# Designing a nanobody against Ribonuclease VapC: a round-by-round review

The target is Ribonuclease VapC from a Puniceicoccaceae bacterium, a member of a family best known as the toxins of bacterial toxin–antitoxin pairs. The sequence used may be one domain of it.

Target sequence: MEDKRVFVDTNILLAATDTDREHHADAKSFLEGSFSGAWRAFACPQIFREYLVVATRPVKNNGLGLSPAEACGNVETFQKLVQTLSEGPSSQEKLAALILRHNLKGKRIHDANLVATMEAHGLRLLKTYNPQDFRPFAQISLLGHSLNQ

The binder is a nanobody of 126 residues, numbered sequentially along the chain rather than by an antibody scheme.

Starting binder sequence: DVQLVESGGGLVQAGGSLRLSCAASGFTFSDHYMYWGRQAPGKGREWVSGISADGSLTAYASSVKGRFTISRDNAKNTLYLQMNNLKPEDTALYYCVKLDLGGPGGRLDESLFAYWGQGTQVTVSS

In silico complex, binder last:
């Protein structure tokens, strides 16, 4: 039976801190399980930077409208709830391989960097509310969310 | 008020099977991850298994992997634990558990609360 080591996308953290977002209850419940030790959740510096960008964005622009102090405080809390993985030489090497293999350009490279970081740390499970963004990356498995949105 | 009521425990011989049930009320069951915990005599509480709200993510303690199966029926607000190939070391009081990570309205809180049922006794004779 497989140990549940789960990498989380930025939208999990956004949903967990916004009661009005779709999937709020699911994201919060997942982090509860991670904090209790029922499964192990992981993120990386890219995820926390992306969170800070969206969390400080106005609500009308699909952000959380948080002050910088509130957004940074939430990241401090996330870092106690999930384990932070490094983005080092191994993940950089794997990123280059993914870019070349899939002919990736522009913003899609951000998603590839998450996959490269996962590979560098031996993670296969990704929790995200945007599974279509990760479909090309066969080396990872998406947690069992419906694709029929 | 959150209420968790376990049932289905009993005395069973080693190698036997039991199915535990937990009736949940006082919250929207289908929105929440659920857990089984246990406490063996003279020991602390330990996690046994967890399941996501839609059942798509399950996790097990290494001591029960391959023998126990967690499931849920969201229409009946019921959590289950199928226990197969039971061993004397599985003897414990088994609890249904709901977690609540504090932090209303866009603010996470490091406070984690656990709601435990009264428990159901499982005794495995050698």
């Amino acid at each position: 039976m497989e140990d549940k080591r789960v990498f989380v996308d930025t939208n999990i953290l956004l949903a967990a801190t916004d009661t009005d977002r779709e999937h709020h209850a699911d994201a919060k419940s997942f982090l509860e399980g991670s904090f209790s030790g029922a499964w192990r959740a992981f993120a990386c510096p890219q995820i926390f930077r992306e969170y800070l960008v969206v969390a400080t964005r106005p609500v009308k622009n699909n952000g959380l409208g948080l002050s910088p102090a509130e957004a940074c405080g939430n990241v401090e809390t996330f870092q106690k709830l999930v384990q932070t993985l490094s983005e080092g030489p191994s993940s950089q090497e794997k990123l280059a391989a993914l870019i070349l293999r899939h002919n990736l350009k522009g913003k899609r490279i951000h998603d590839a960097n998450l996959v490269a970081t996962m590979e560098a740390h031996g993670l296969r499970l990704l929790k995200t509310y945007n599974p279509q963004d990760f479909r090309p990356f066969a080396q990872i498995s998406l947690l069992g969310h419906s694709l029929n949105q | 008020d959150v209420q968790l009521v376990e049932s289905g425990g009993g005395l069973v011989q080693a190698g036997g099977s039991l199915r535990l049930s937990c009736a949940a009320s006082g919250f929207t069951f289908s929105d929440h991850y659920m857990y089984w915990g246990r406490q063996a005599p003279g020991k602390g509480r330990e996690w046994v298994s967890g399941i996501s709200a839609d059942g798509s993510l399950t996790a097990y303690a290494s001591s029960v992997k391959g023998r126990f199966t967690i499931s849920r029926d969201n229409a009946k607000n019921t959590l289950y634990l199928q226990m197969n190939n039971l061993k004397p070391e599985d003897t414990a009081l088994y609890y249904c558990v709901k977690l609540d990570l504090g932090g209303p309205g866009g603010r996470l809180d490091e406070s984690l609360f656990a709601y435990w049922g009264q428990g159901t006794q499982v005794t495995v004779s050698s």

The starting binder sits on a helical face of the target. CDR1 covers the helix holding target residues Ala25 to Ser36 and the loop just after it, with Ala38 and Trp39. Binder Tyr33 hydrogen-bonds to Asp26 and Lys127, while Tyr35 and framework Trp47 bond to the backbone at Gly33 and Ser36. In CDR2, Leu57 rests on Lys4, Phe30, Trp39 and Leu143. CDR3 spans from Glu32 to a second helix, around Asn74 to Leu81, with salt bridges from Asp100 to Lys28 and from Glu110 to Lys80.

Structures and outcomes here are computed, not measured: each mutation's effect is read from how confident a structure-prediction model is in the interface. Each round mutates the parent, meaning the best design so far.

## Round 1: Tyr33→Phe/Ala53→Tyr/Leu99→Ile

This triple mutant is a poorer predicted binder, so the starting design remains the parent. In the parent, CDR1 Tyr33 bonds to target Asp26 and Lys127 and touches Ser29, Phe30 and Trp39. CDR2 Ala53 has no lasting contact, and CDR3 Leu99 lies against Glu32. The model does not settle on a reliable placement for the mutant, so its new contacts cannot be read. Phe33 cannot replace the tyrosine hydroxyl's bonds, which may contribute, but the three changes are not separated.

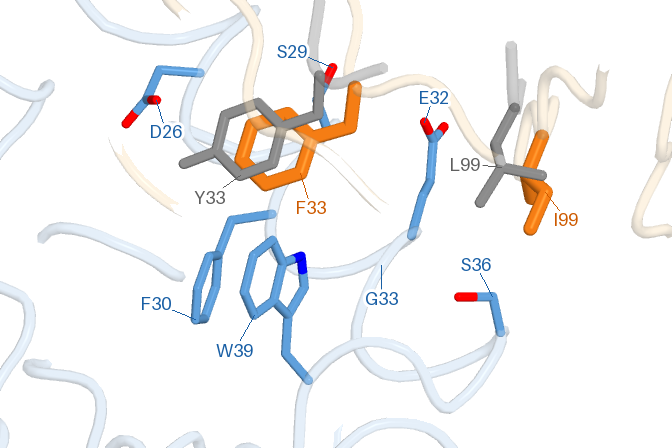
Tyr33→Phe and Leu99→Ile near target Asp26, Ser29, Glu32 and Trp39, with the old side chain in gray, the new one in orange and target residues in blue. The close-ups each come from a single predicted structure, whose polar contacts are dashed; a bond that most other predictions lack is treated as absent in the text.

## Round 2: Ile51→Phe/Thr58→Ile

The predicted effect of this CDR2 pair is negative, and the parent stands. Ile51 has no steady contact with the target, and Thr58 only grazes Lys4. With the mutant's placement uncertain, the contacts don't explain the loss or say which mutation matters more.

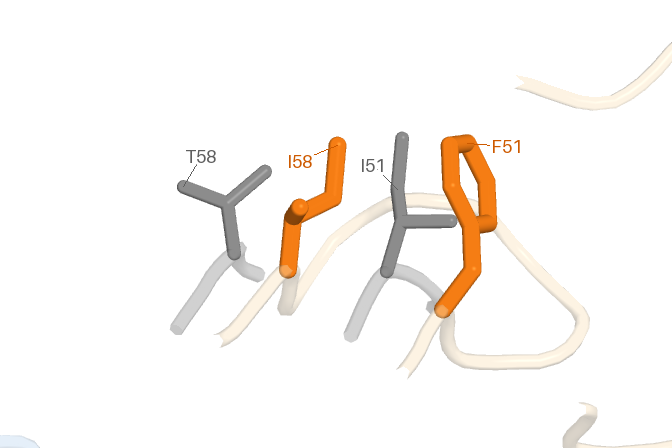
Ile51→Phe and Thr58→Ile in CDR2, with no target residue close enough to be drawn.

## Round 3: Tyr33→Phe/Pro104→Leu

This pair comes out ahead in the prediction and becomes the parent. The binder shifts on the target. Phe33 gives up the bonds to Asp26 and Lys127, but now lies against Ser29, Glu32, Gly33, Ser36, Ala38 and Trp39, and its backbone bonds to Glu32. In CDR3, Leu104 gains contact with Ala16, where Pro104 had none. Binder His32 also bonds to Glu32, while Asp100 loses its salt bridge with Lys28. A ring without a hydroxyl plausibly suits the new, broader contact, though Leu104 may share the credit.

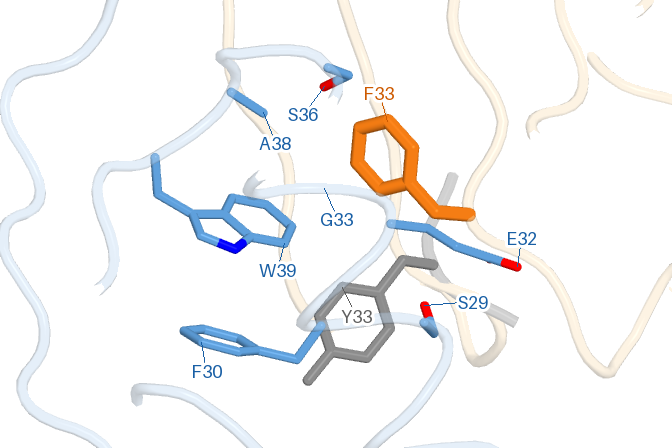
Tyr33→Phe beside target Ser29, Glu32, Gly33, Ser36, Ala38 and Trp39.

## Round 4: Phe33→Trp/Leu112→Ile

By the model, this double mutant is far less likely to bind, so the parent is kept. Phe33 holds the broad CDR1 contact from Ser29 to Trp39, and CDR3 Leu112 touches target Phe35. No dependable arrangement emerges for the mutant. Tryptophan is larger than phenylalanine and may not fit the same space, but Leu112→Ile changes too, so the cause stays open.

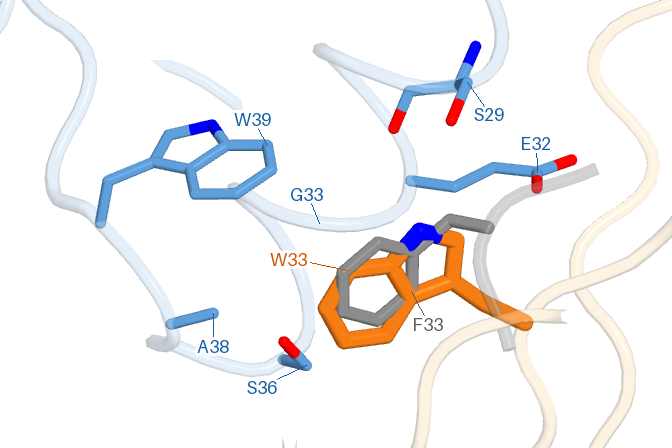
Phe33→Trp beside target Glu32, Gly33, Ser36, Ala38 and Trp39.

## Round 5: Ala53→Tyr/Leu57→Asn

These two CDR2 mutations give a better predicted binder, which becomes the parent. Ala53 offers only a backbone hydrogen bond to target Ser29. Tyr53 keeps that bond and adds contact with Ala25, Asp26 and Ser29. Leu57 rests on Phe30 and Trp39; Asn57 keeps Trp39, reaches Ser146 and Leu147, and its side chain bonds to the backbone of His145 and Leu147. The likely gain is a larger aromatic surface at 53 and a polar group facing exposed backbone at 57, but the round does not apportion it.

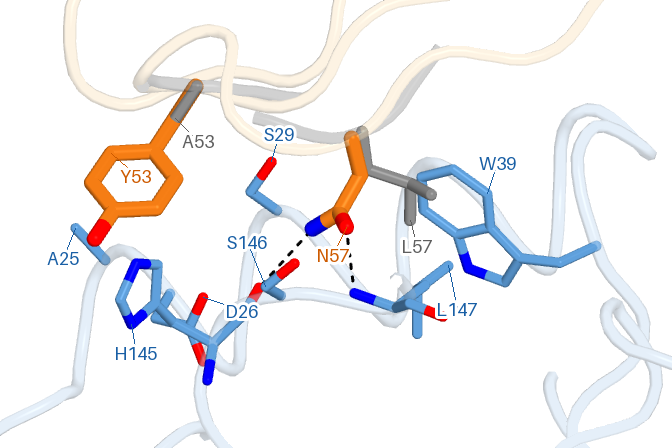
Ala53→Tyr and Leu57→Asn near target Ala25, Asp26, Ser29, Trp39, His145 and Leu147.

## Round 6: Leu99→Met/Leu101→Pro/Gly106→Ala

This CDR3 triple is predicted to be very harmful, and the parent is unchanged. Leu99 lies against target Glu32, Phe35 and Ser36, Leu101 against Leu31, Glu32 and Leu81, and Gly106 lightly meets Thr17, Leu66, Glu70 and Asn74. The mutant has no trustworthy placement. Proline is smaller than leucine and may cover less of the site at 101, yet any of the three could be responsible.

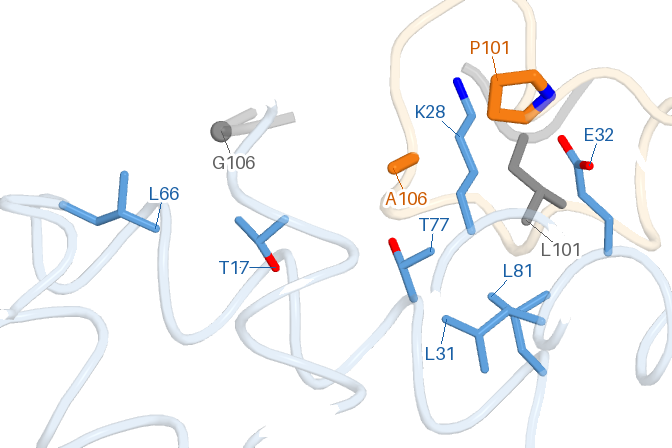
Leu101→Pro and Gly106→Ala laid onto the parent's pose, near target Lys28, Glu32, Leu66 and Leu81.

## Round 7: Leu99→Ser

Alone, this mutation falls far behind in the prediction, and the parent stays. Leu99 touches target Glu32, Phe35 and Ser36 from CDR3. The model finds no convincing pose with serine. As the only change, it can be blamed directly: a small, polar side chain probably gives Phe35 too little nonpolar surface.

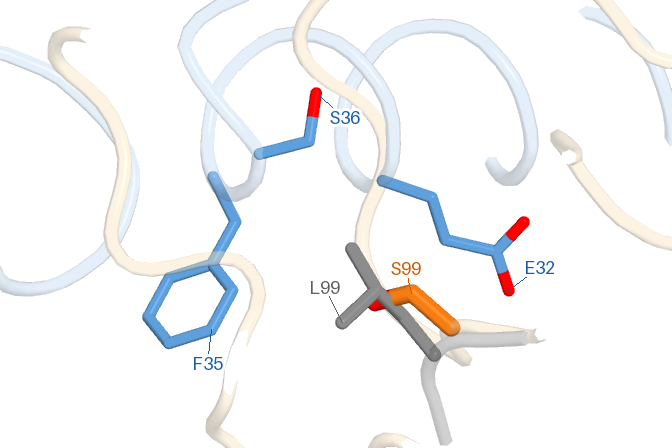
Leu99→Ser laid onto the parent's pose, beside target Glu32, Phe35 and Ser36.

## Round 8: Asp54→Glu/Leu108→Ile

The predicted effect is strongly negative, leaving the parent in place. CDR2 Asp54 has only a light contact with His145, while CDR3 Leu108 meets Gly73 and Thr77. Both replacements are conservative, keeping the charge at 54 and a nonpolar side chain at 108. The mutant's binding position is unclear, and the old contacts don't account for so large a drop.

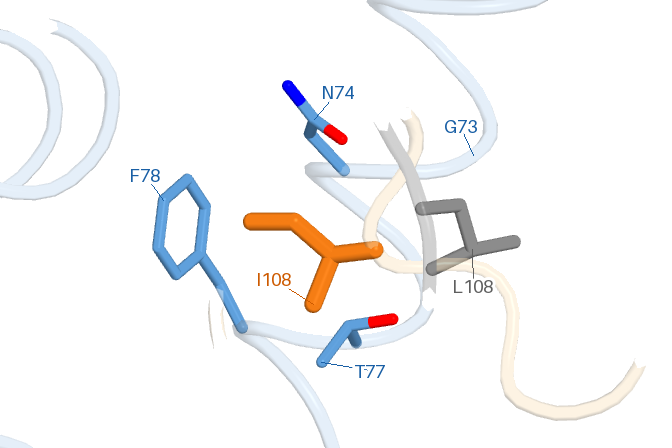
Leu108→Ile near target Gly73, Asn74, Thr77 and Phe78.

## Round 9: Asn57→Asp

This single CDR2 mutation makes a much poorer predicted binder, so asparagine stays in the parent. Here the new contacts can be read. Asp57 keeps Trp39 and Leu147 and gains a salt bridge with Lys4, but loses Ser146 and both side-chain bonds to the backbone of His145 and Leu147. The neutral amide seems to suit this spot better than a negative charge, even with a lysine in reach.

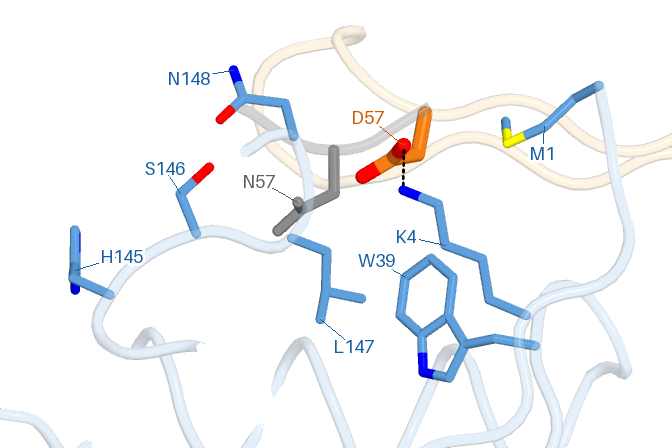
Asn57→Asp near target Lys4, Trp39, His145, Ser146 and Leu147.

## Round 10: Leu108→Phe

With this lone CDR3 mutation the design is more likely to bind, by the model, and it becomes the parent. Leu108 touches target Gly73 and Thr77; Phe108 keeps Gly73 and trades Thr77 for Ala69. Elsewhere, CDR2 Ser56 gains a hydrogen bond to His145, while Leu101 loses Leu31. The larger aromatic side chain may suit this small-residue stretch of the helix, though the contact changes are modest.

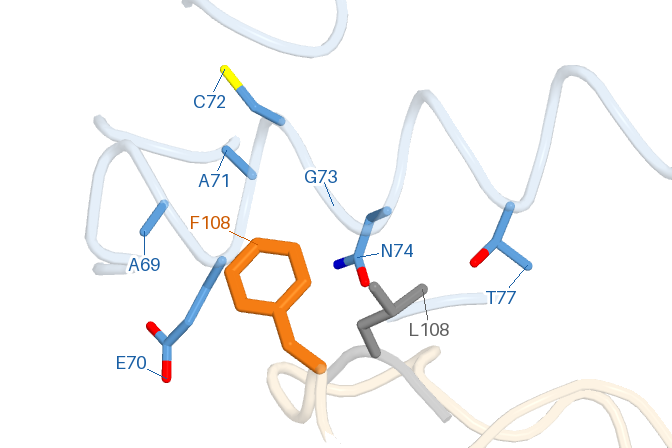
Leu108→Phe near target Ala69, Gly73, Asn74 and Thr77.

## Round 11: Tyr53→Ile/Phe108→Thr

This pair is predicted to be severely harmful, and the parent is retained. Tyr53 touches Ala25, Asp26, Ser29 and His145, and its backbone bonds to Ser29. Ile53 keeps only Ala25 and Ser29, without that bond. Thr108 loses the steady contact Phe108 makes with Ala69 and Gly73. Bonds from Trp47 to Ser36 and from Asp54 to His145 also vanish. Losing two aromatic side chains probably costs contact surface, but their shares can't be told apart.

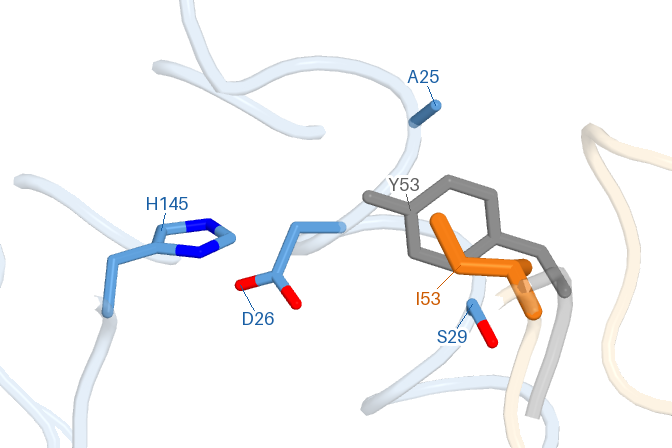
Tyr53→Ile near target Ala25, Asp26, Ser29 and His145.

## Round 12: Asp31→Asn/Asp54→Leu

The double mutant lands far behind in the prediction; the parent holds. CDR1 Asp31 has only slight contact with Ala25 and Glu32, whereas Asp54 hydrogen-bonds to target His145. The mutant's position is too uncertain to interpret. Leucine's nonpolar side chain cannot make the bond to His145, a plausible part of the loss, with the effect of Asn31 unresolved.

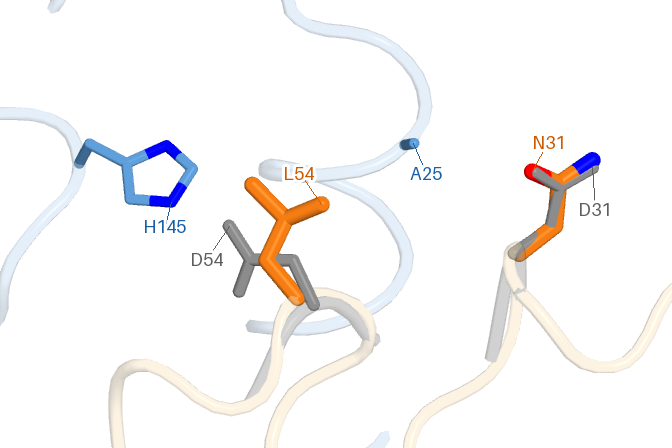
Asp31→Asn and Asp54→Leu laid onto the parent's pose, near target Ala25 and His145.

## Round 13: Phe33→Asn/Leu99→Ile

The model rates this combination a far poorer binder, and the parent carries on. Phe33 still covers Ser29, Glu32, Gly33, Ser36, Ala38 and Trp39, and Leu99 still meets Glu32, Phe35 and Ser36. Neither replacement has a reliably modelled contact. Asparagine is smaller and polar, a doubtful substitute for an aromatic ring here, but Ile99 arrives with it.

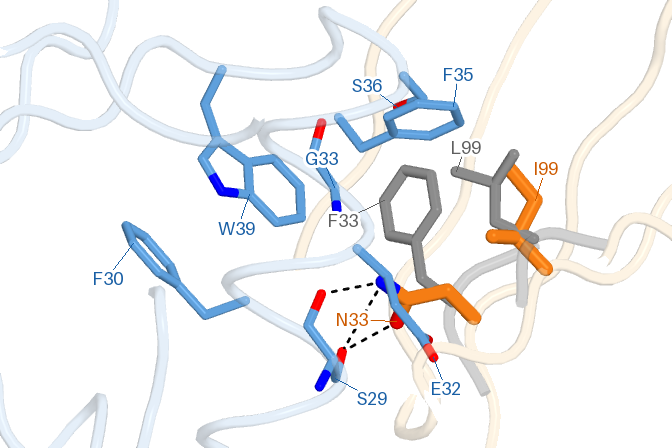
Phe33→Asn and Leu99→Ile near target Glu32, Gly33, Phe35, Ser36 and Trp39.

## Round 14: Phe33→Val/Leu112→Ile

A large negative effect is predicted, so the parent does not change. Phe33 has the same broad contact as before, and Leu112 now touches target Phe35, Thr77, Lys80 and Leu81. The mutant yields no firm pose. Valine is nonpolar but much smaller than phenylalanine, so it may leave part of the surface uncovered; Ile112 could also contribute.

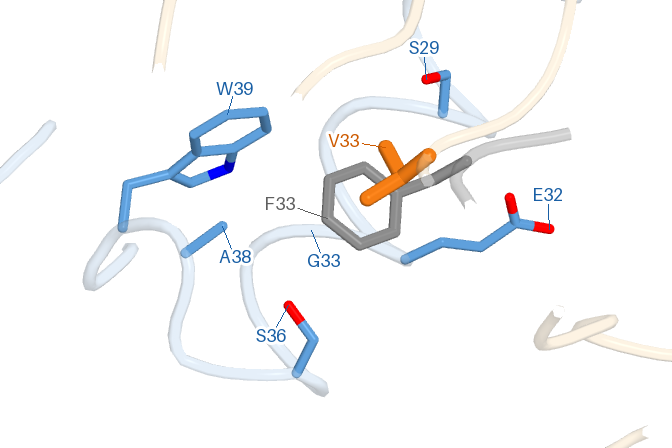
Phe33→Val beside target Glu32, Gly33, Ser36, Ala38 and Trp39.

## Round 15: Tyr53→Gly/Leu99→Trp/Phe108→Val

This triple is much less likely to bind, by the model, and the parent remains. Gly53 retains the backbone bond to Ser29 but none of the side-chain contact. Trp99 keeps Phe35 and Ser36 but loses Glu32, and Val108 has no stable contact. Trp47 also loses Ser36, and Ser56 its bond to His145. The reduced side-chain surface at 53 and 108 fits the loss, without showing which mutation drives it.

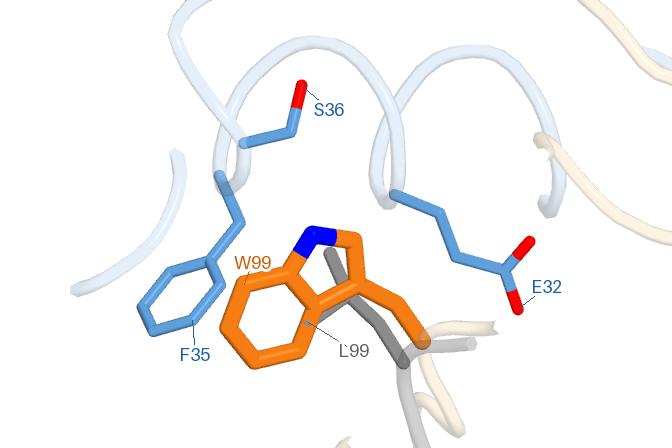
Leu99→Trp beside target Glu32, Phe35 and Ser36.

## Round 16: Leu99→Ile/Glu110→Asp/Ala114→Glu

These three CDR3 mutations together make a better predicted binder, the new parent. Ile99 touches the same Glu32, Phe35 and Ser36 as Leu99. Position 110 lacks steady contact before and after. Glu114 reaches Phe35, which Ala114 did not. That longer side chain is the one visible gain, but the contacts cannot prove it is the cause.

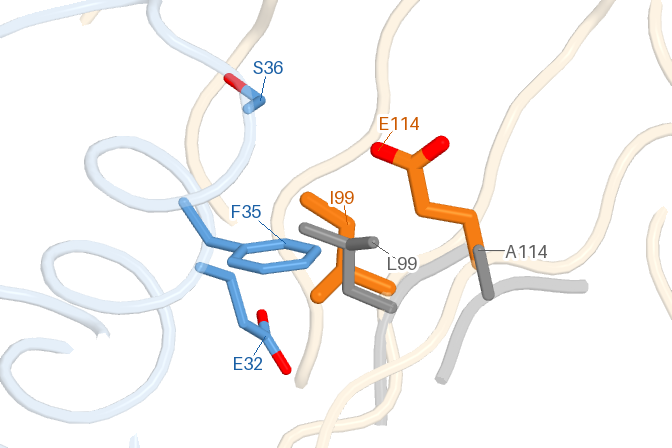
Leu99→Ile and Ala114→Glu near target Glu32, Phe35 and Ser36.

## Round 17: Leu101→Val/Gly106→Ser/Arg107→Glu

The prediction turns sharply against this CDR3 triple, and the parent is kept. Leu101 lies against target Glu32 and Leu81, while Gly106 and Arg107 barely meet Asn74 and Ala69. No secure pose is found for the mutant. Valine's smaller side chain may fill the Leu81 contact less well, but the charge reversal at 107 and the change at 106 are equally untested alone.

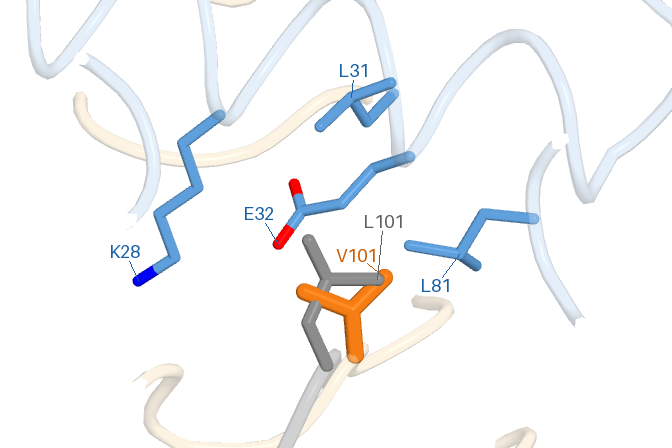
Leu101→Val near target Lys28, Leu31, Glu32 and Leu81.

## Round 18: Phe33→Ala/Tyr53→Ala

Replacing both aromatics with alanine is predicted to be highly detrimental, so the parent stands. The binder shifts. Ala33 has only faint contact with Glu32, Gly33 and Ser36, and Ala53 has none that lasts. Trp47 picks up Gly37 and a bond to the Ser36 backbone but loses Met1. The likeliest reason is lost side-chain size, shared between two positions.

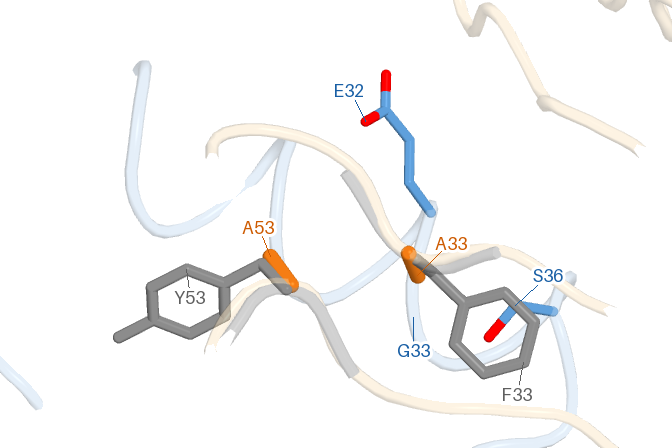
Phe33→Ala and Tyr53→Ala, with the old binder laid onto the new pose, near target Glu32, Gly33 and Ser36.

## The final design

The best design is the parent from Round 16. It is a far better predicted binder than the start, with a confidently modelled interface, though whether it binds in reality is unknown.

Final binder sequence: DVQLVESGGGLVQAGGSLRLSCAASGFTFSDHFMYWGRQAPGKGREWVSGISYDGSNTAYASSVKGRFTISRDNAKNTLYLQMNNLKPEDTALYYCVKIDLGGLGGRFDDSLFEYWGQGTQVTVSS

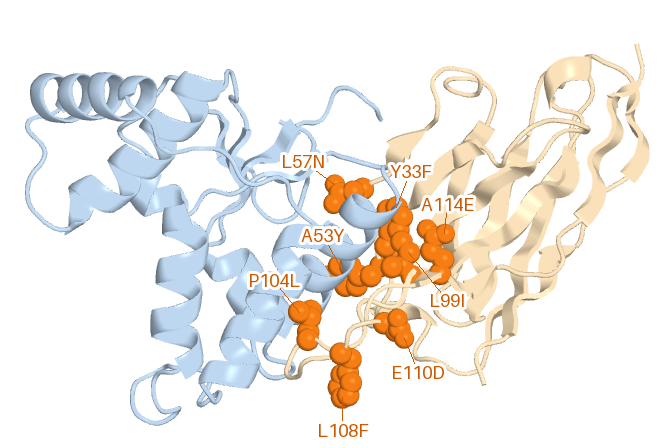
The whole final complex, with the target in pale blue, the binder in pale orange and the side chains that differ from the start as orange spheres.

## What this target wants from a binder

The predictions favor an aromatic side chain at binder position 33, against the target surface from Ser29 to Trp39. Phenylalanine is in the best design, while tryptophan, asparagine, valine and alanine all appear in losing rounds, always with a second mutation. Tyrosine at 53 likewise has support: isoleucine, glycine and alanine there all accompany large losses, again never alone.

Position 57 gives a cleaner lesson. Asparagine, bonded to the backbone of His145 and Leu147, is favored over aspartate, which fails as a single change despite its salt bridge with Lys4. Nearby, Asp54 and Ser56 bond to His145, and both replacements tried at 54 sit in losing pairs.

In CDR3, position 99 needs a nonpolar side chain against Phe35. Serine alone is strongly disfavored; isoleucine appears in both losing and winning combinations, so it is tolerated in the right company. Leucine at 101 and 112 is worth keeping, though no mutation there was isolated. Phenylalanine at 108 beats leucine in a single change, yet its contact is not among the main ones in the final interface, so its benefit is less well explained. Glu114 is promising but untested alone.

The predictions advise against shrinking the aromatics at 33 and 53, putting a small polar residue at 99, or trading asparagine's bonds at 57 for a charge. The starting salt bridges to Lys28 and Lys80 are absent from the final interface, so they do not appear essential. The most useful next tests are single mutations at 33, 53, 101 and 112, where the present evidence is still tangled.